# An antibody Fv against a bacterial IS200-like transposase domain

The binder covered a largely helical surface of a bacterial transposase IS200-like domain-containing protein. One stretch offered acidic side chains beside a tyrosine and a histidine, and another offered leucine, phenylalanine and proline among charged residues. All structures and binding outcomes here were computed, and none came from an experiment.

Target: MELDRNQHSVYLLNYHLVMVVKYRRKVINDEISEYLKHRFVVVGQSYGINLQEWNHDIDHVHVLFRATPHTEMAKFLNAYKSSSSRMVKKLFPEIKRQLWKSAFWTQSYCLISTGGAPLEVVKKYIESQGRK

Starting Fv: VH: DVQLQESGPSLVKPSQTLSLTCSVTGDSDYLFLLSWIRKFPGNRLEYMGYVSFFGKTKYNPSLKSRISITRDTSKNQYYLDLNSVTTEDTATYYCANMLMEYWGQGTLVTVSA VL: DIVLTQSPATLSVTPGNSVSLSCRASQSVDSTLHWYQQKSHESPRLLIKAASYRESGIPSRFSGSGSGTDFTLSINSVETEDFGMYFCQQRNSRPRTFGGGTKLEIK

A model of the two together, with the target as the first chain:
Amino acid sequence: MELDRNQHSVYLLNYHLVMVVKYRRKVINDEISEYLKHRFVVVGQSYGINLQEWNHDIDHVHVLFRATPHTEMAKFLNAYKSSSSRMVKKLFPEIKRQLWKSAFWTQSYCLISTGGAPLEVVKKYIESQGRK
Amino acid sequence: DVQLQESGPSLVKPSQTLSLTCSVTGDSDYLFLLSWIRKFPGNRLEYMGYVSFFGKTKYNPSLKSRISITRDTSKNQYYLDLNSVTTEDTATYYCANMLMEYWGQGTLVTVSA
Amino acid sequence: DIVLTQSPATLSVTPGNSVSLSCRASQSVDSTLHWYQQKSHESPRLLIKAASYRESGIPSRFSGSGSGTDFTLSINSVETEDFGMYFCQQRNSRPRTFGGGTKLEIK
């Protein structure tokens, strides 16, 4: 397990994020997943986000990432969900017919910090979610 | 705004490897996937495959293990390698972004002894 | 592989008249069907994405319709700049496949 550092601190801030399509509409294919992943990295750059793992199913994504003590997590997640929702509908308009009232993500998300949990346990959980 | 340009040899001998480069400039938000497409004599188009920003590849099964699509992030370049070519691989080769909104100008590659 | 069959192979039209180009898929592609134009010595140009969404900068005389297996590209009042090849393309199933094309030519 490797720790992160900056000039003034050493830290390990691991997070597990699950985001679900509104009403679990089955819209996420491999190409859309690659776009959503790319957007996550781009938006995350200004928030100190380091993507570790990305998995998807047809209606949700499972993300492992590291953050910094300065990361404004709620702002990052709001920016990412807003930007990715707008852009994915623009780039892949075929999904609009499957979405409920053009809503992509649910309002909620599952965000769990894992500072005390073994990474292997959390990775195994994430992998099992992709098989549902 | 994305600009793509193919480059490489215009003549390749049978059994050799066809190698092409796609040079890209412009907004990276439109280049999370880079595709290769070819147009045969007679106007038949074939989607060859893509490479993602993260290096994930998906290839047309008709090309099996003959195809390799790679990228060099430091040069903003993408590469197509097609092994063991035959005269049936003679085509105009294009690179394009994910939704094929932006295409290169195309480069004709002739496979001939 | 999903086969896309375009008809007719060639369509001759007098400028000012309207035409419809057909694309039929061997199995459902839902609405994930795109239309391209390619003029001589040019790269393909995206006209319509997702069956009916006209790309920015494409004249309103172009429209697309259909879902599932049967798709149509319509051109109202064809202009001389519209002559060339038209291809449909599906992105619903891997690999992505193209139709054989329809050549639109002056009558």

Numbering runs sequentially along each chain rather than following an antibody scheme. Each trial modified the baseline, meaning the best design up to that point, and was compared with it.

## Trial 1: heavy-chain S52N and M98F

Heavy-chain S52 hydrogen-bonded to target E34 from CDR-H2, and M98 lay against target F92 from CDR-H3. With both substituted, predicted affinity was far lower, and the baseline stood. N52 kept the hydrogen bond, but F98 met target E31 instead of F92, and light-chain K49 lost its bond to the target K90 backbone. Either larger side chain may have disturbed the fit.

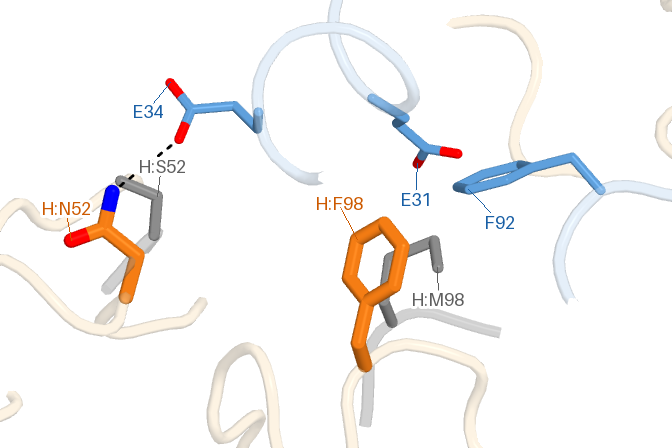
Heavy-chain S52N and M98F with target E31, E34 and F92, showing old side chains in gray, new ones in orange and target residues in blue. Dashes in these pictures mark polar contacts in a single prediction; the text goes by what most predictions agree on, which may be fewer bonds.

## Trial 2: light-chain T32S

Light-chain T32, in CDR-L1, rested against target E94. Serine gave lower predicted affinity and was dropped. It only grazed E94, and light-chain R91 lost its salt bridges to target E31 and E94. Threonine's extra methyl group probably helped fill this spot.

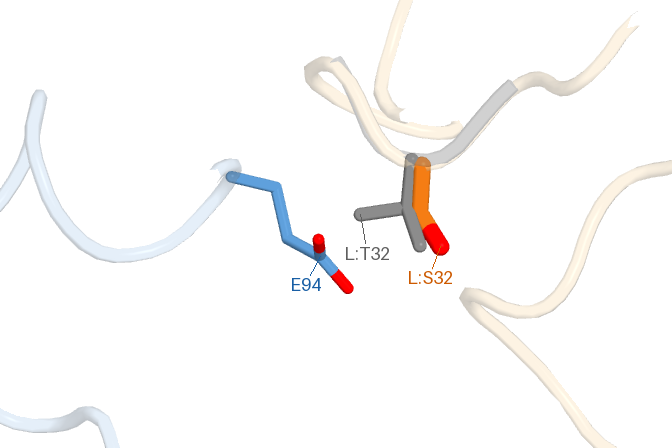
Light-chain T32S beside target E94.

## Trial 3: light-chain R96Y

Light-chain R96, in CDR-L3, formed a salt bridge with target E31. Predicted affinity was higher with tyrosine, which entered the baseline. Y96 hydrogen-bonded to E31, as did heavy-chain Y50, while heavy-chain D29 and Y30 gained contacts with target Y35 and L91, respectively. Neutral donors may suit this glutamate better than a cluster of arginines. Light-chain R91 again lost its salt bridges, so they appeared dispensable.

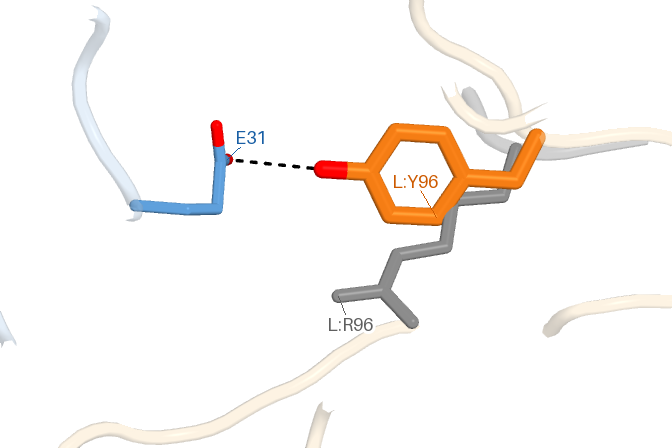
Light-chain R96Y beside target E31.

## Trial 4: heavy-chain S52A and F53Y, light-chain Y96S

Heavy-chain S52 and light-chain Y96 hydrogen-bonded to target E34 and E31, respectively, while heavy-chain F53 just brushed target H38. The combination had far lower predicted affinity and was discarded. Y53 made fuller contact with H38, but A52 had no hydroxyl to offer and S96 fell short of the target. Losing those bonds to the glutamates was a plausible cause.

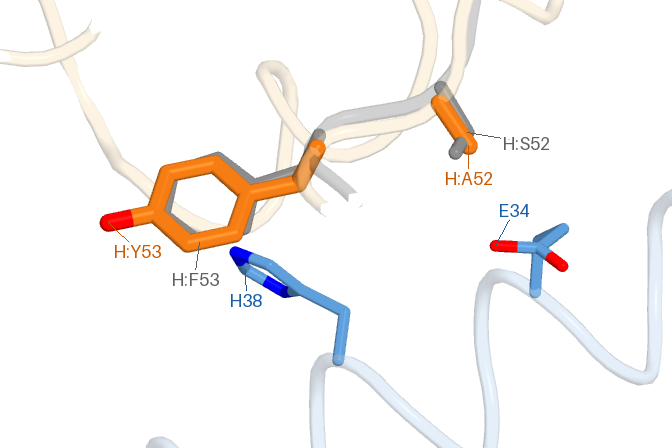
Heavy-chain S52A and F53Y with target E34 and H38.

## Trial 5: light-chain R94Q

Light-chain R94, in CDR-L3, made salt bridges with target D30 and E31. Glutamine left predicted affinity about the same, so arginine stayed. Q94 hardly reached E31, but heavy-chain K58 gained a salt bridge to it, perhaps compensating for the missing charge.

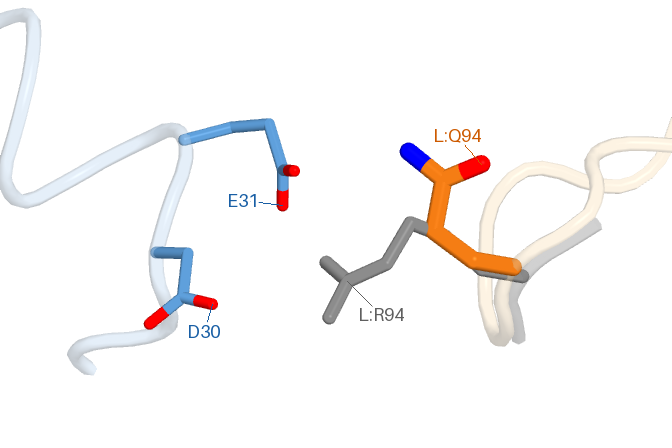
Light-chain R94Q with target D30 and E31.

## Trial 6: heavy-chain D29Q and Y50K

Heavy-chain D29, in CDR-H1, hydrogen-bonded to target Y35, paired with R39 and touched M87. Heavy-chain Y50, in CDR-H2, hydrogen-bonded to target E31. Predicted affinity came out far lower, and neither substitution was kept. Q29 retained only the M87 contact, while K50 formed a salt bridge with E31. The new charge pair apparently could not offset the lost polar contacts and looser packing nearby.

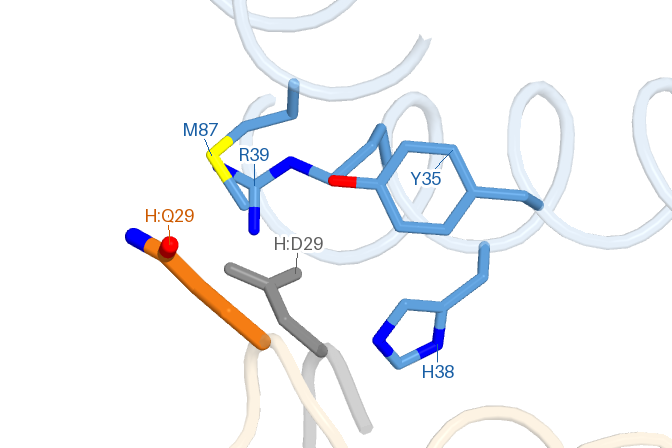
Heavy-chain D29Q with target Y35, H38, R39 and M87.

## Trial 7: heavy-chain F32S, light-chain A50K and Y53W

Heavy-chain F32, in CDR-H1, nestled among target E34, Y35, H38 and F92. In CDR-L2, light-chain A50 touched target P93 and E94, and Y53 lay on P93. This variant was rejected, with far lower predicted affinity. S32 hydrogen-bonded to H38 but lost E34 and F92, K50 lost P93, and W53 kept it. Removing a ring that spanned both target stretches probably hurt, though its effect was not isolated.

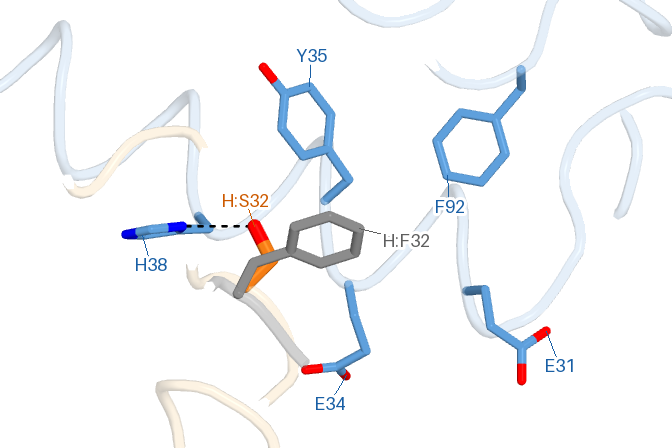
Heavy-chain F32S with target E31, E34, Y35, H38 and F92.

## Trial 8: heavy-chain M98Y, light-chain A50K and Y53A

Heavy-chain M98 now touched target E31, while light-chain A50 sat against target P93 and E94, and Y53 against P93. Lower predicted affinity left the baseline in place. Y98 added contact with target F92 and K50 hydrogen-bonded to the P93 backbone, but A53 made no lasting contact. Light-chain K49 also slipped off P93, suggesting that uncovering the proline outweighed the gains.

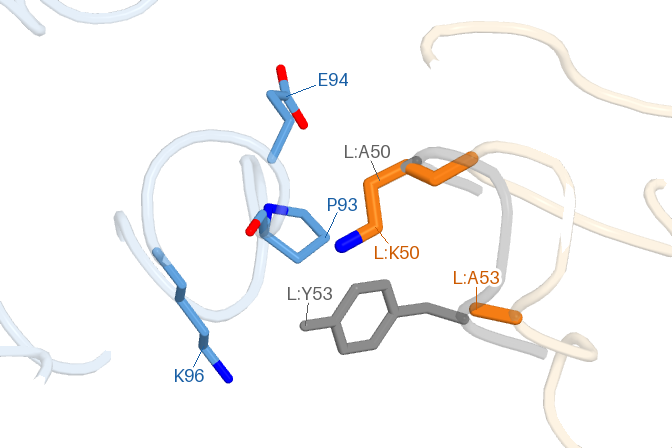
Light-chain A50K and Y53A with target P93, E94 and K96.

## Trial 9: heavy-chain D29T, light-chain R94Y

Heavy-chain D29 engaged target Y35, R39 and M87, and light-chain R94 paired with target D30 and E31. Predicted affinity was lower, and the pair was set aside. T29 only skimmed target H38 and R39, and Y94 had no stable partner. Since R94Q alone had made little difference, losing the aspartate was the likelier cause.

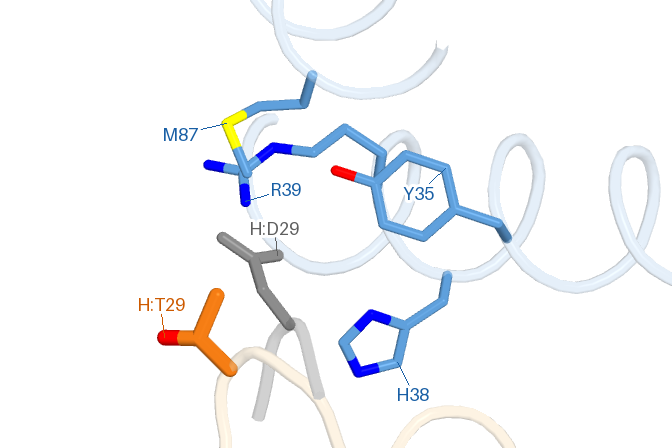
Heavy-chain D29T with target Y35, H38, R39 and M87.

## Trial 10: heavy-chain F32W and F53Y

Heavy-chain F32 contacted target E34, Y35, H38 and F92, while F53 sat at the fringe of H38. Together the substitutions gave higher predicted affinity, and both were carried forward. W32 kept the phenylalanine's partners and added target L91, and Y53 settled against H38. Broader aromatic coverage probably outweighed heavy-chain D29 and Y30 losing target Y35 and L91, though neither substitution could be credited alone.

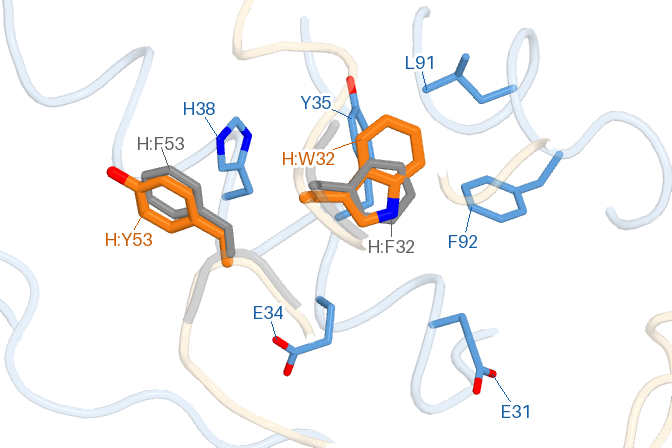
Heavy-chain F32W and F53Y with target E31, E34, Y35, H38, L91 and F92.

## Trial 11: heavy-chain S28H and F54D, light-chain Y53T

Heavy-chain S28 grazed target H38, heavy-chain F54 covered target K37, H38 and V41, and light-chain Y53 lay on target P93. Predicted affinity was far lower, so the baseline held. The binder shifted on the target, with H28 making no lasting contact and T53 still touching P93. D54 paired with K37 but sat near target E34. Charge repulsion and lost hydrophobic cover may both have contributed.

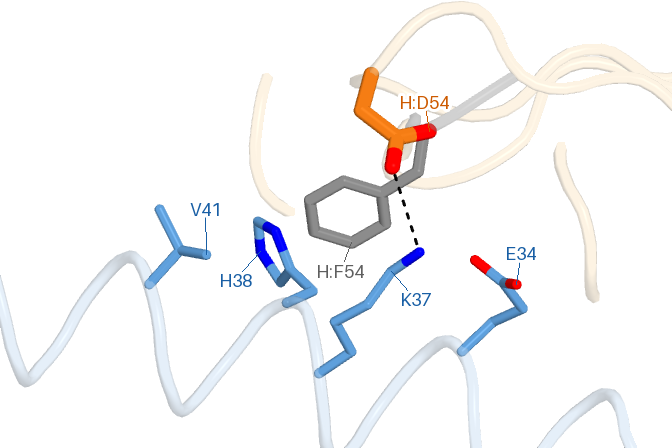
Heavy-chain F54D with target E34, K37, H38 and V41.

## Trial 12: light-chain R94Q

In the updated baseline, light-chain R94 still paired with target D30 and E31. Predicted affinity was again essentially unchanged, and glutamine was not adopted. Heavy-chain K58 once more picked up E31, while light-chain Y96 lost its hydrogen bond there. The arginine seemed replaceable with a lysine nearby.

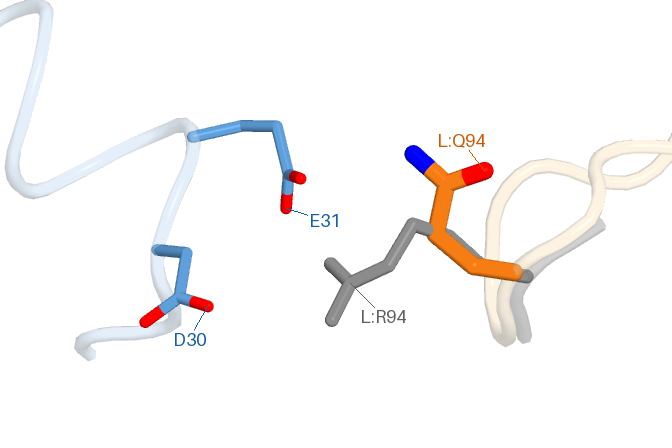
Light-chain R94Q near target D30 and E31.

## Trial 13: heavy-chain S52L, light-chain D30S and A50I

Heavy-chain S52 hydrogen-bonded to target E34, light-chain D30 in CDR-L1 paired with target R97, and light-chain A50 touched target P93 and E94. The variant showed far lower predicted affinity and was abandoned. Its placement on the target was too uncertain to read contacts from. Bulky side chains replacing the small serine and alanine might have crowded the interface.

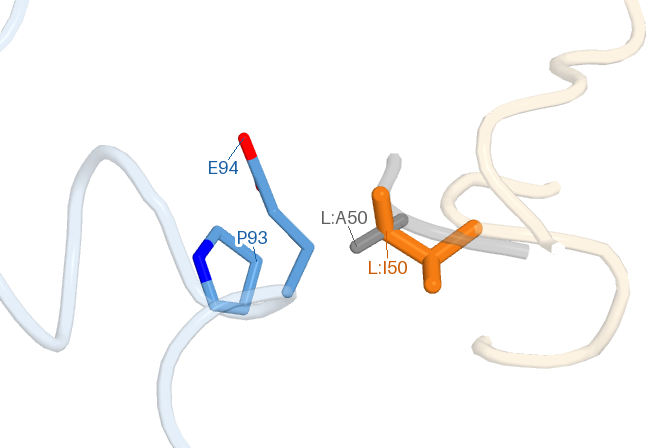
Light-chain A50I with target P93 and E94.

## Trial 14: heavy-chain L99Y, light-chain D30G and T32I

Heavy-chain L99, in CDR-H3, touched target L91 and F92. Light-chain D30 paired with target R97, and T32 rested against target E94. Predicted affinity was higher, and all three joined the baseline. Y99 kept F92 while heavy-chain M100 took up L91, I32 stayed against E94, and G30 lost the salt bridge. Heavy-chain D29 exchanged target R39 for a backbone hydrogen bond to H38. Better nonpolar packing may have helped, but the contacts did not clearly explain the gain.

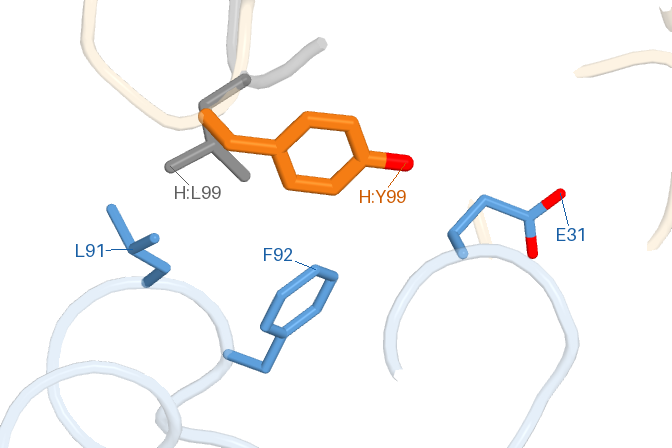
Heavy-chain L99Y with target E31, L91 and F92.

## Trial 15: heavy-chain Y53V and Y99P, light-chain R94L

Heavy-chain Y53 and Y99 lay against target H38 and F92, respectively, and light-chain R94 paired with target D30 and E31. Predicted affinity barely moved, and the baseline was retained. V53 only brushed H38, P99 touched target L91, and L94 had no steady contact. Heavy-chain S28, D29 and Y30 gained contacts with target H38, R39 and M87, respectively, possibly balancing the losses.

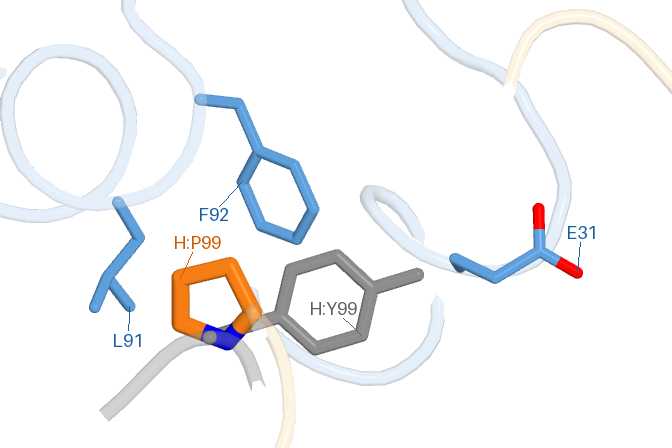
Heavy-chain Y99P with target E31, L91 and F92.

## The final design

The best design came from trial 14 and carried heavy-chain F32W, F53Y and L99Y with light-chain D30G, T32I and R96Y. Its predicted affinity was far higher than the starting Fv's, and its interface was modelled with confidence.

Final Fv: VH: DVQLQESGPSLVKPSQTLSLTCSVTGDSDYLWLLSWIRKFPGNRLEYMGYVSYFGKTKYNPSLKSRISITRDTSKNQYYLDLNSVTTEDTATYYCANMYMEYWGQGTLVTVSA VL: DIVLTQSPATLSVTPGNSVSLSCRASQSVGSILHWYQQKSHESPRLLIKAASYRESGIPSRFSGSGSGTDFTLSINSVETEDFGMYFCQQRNSRPYTFGGGTKLEIK

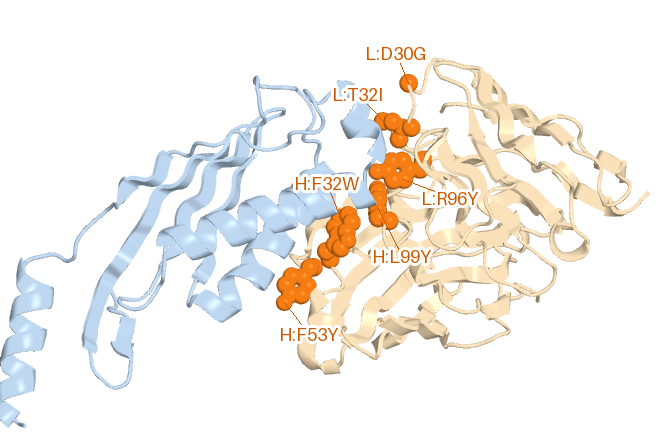
The final complex, with the target in pale blue, the binder in pale orange and side chains that differ from the start as orange spheres.

## What this target wants

The predictions favored aromatic cover across the helical surface. Heavy-chain W32 spanned target E31, E34, Y35, H38 and F92, while heavy-chain F54 covered target K37, H38 and V41. Light-chain Y53 lay over target P93, K96 and R97, and framework K49 bonded to the target K90 backbone.

At target E31 and E34, they favored hydroxyl donors, namely heavy-chain Y50 and S52. Tyrosine also beat arginine at light-chain 96, although it made no steady target contact in the final model. Heavy-chain K56 and K58 and light-chain R94 supplied positive charge near target D30. Beside target E94, a branched threonine or isoleucine suited light-chain 32. Light-chain 94 and heavy-chain 53 and 99 appeared more tolerant.

The predictions argued against shrinking heavy-chain 32 or light-chain 32 and 53, enlarging heavy-chain 52 and 98 or light-chain 50, replacing heavy-chain D29, or putting an acid at heavy-chain 54. Most of these cautions came from combined substitutions and remained inferences. Salt bridges alone were a poor guide, since predicted affinity rose in trials that lost them and fell in trials that added them.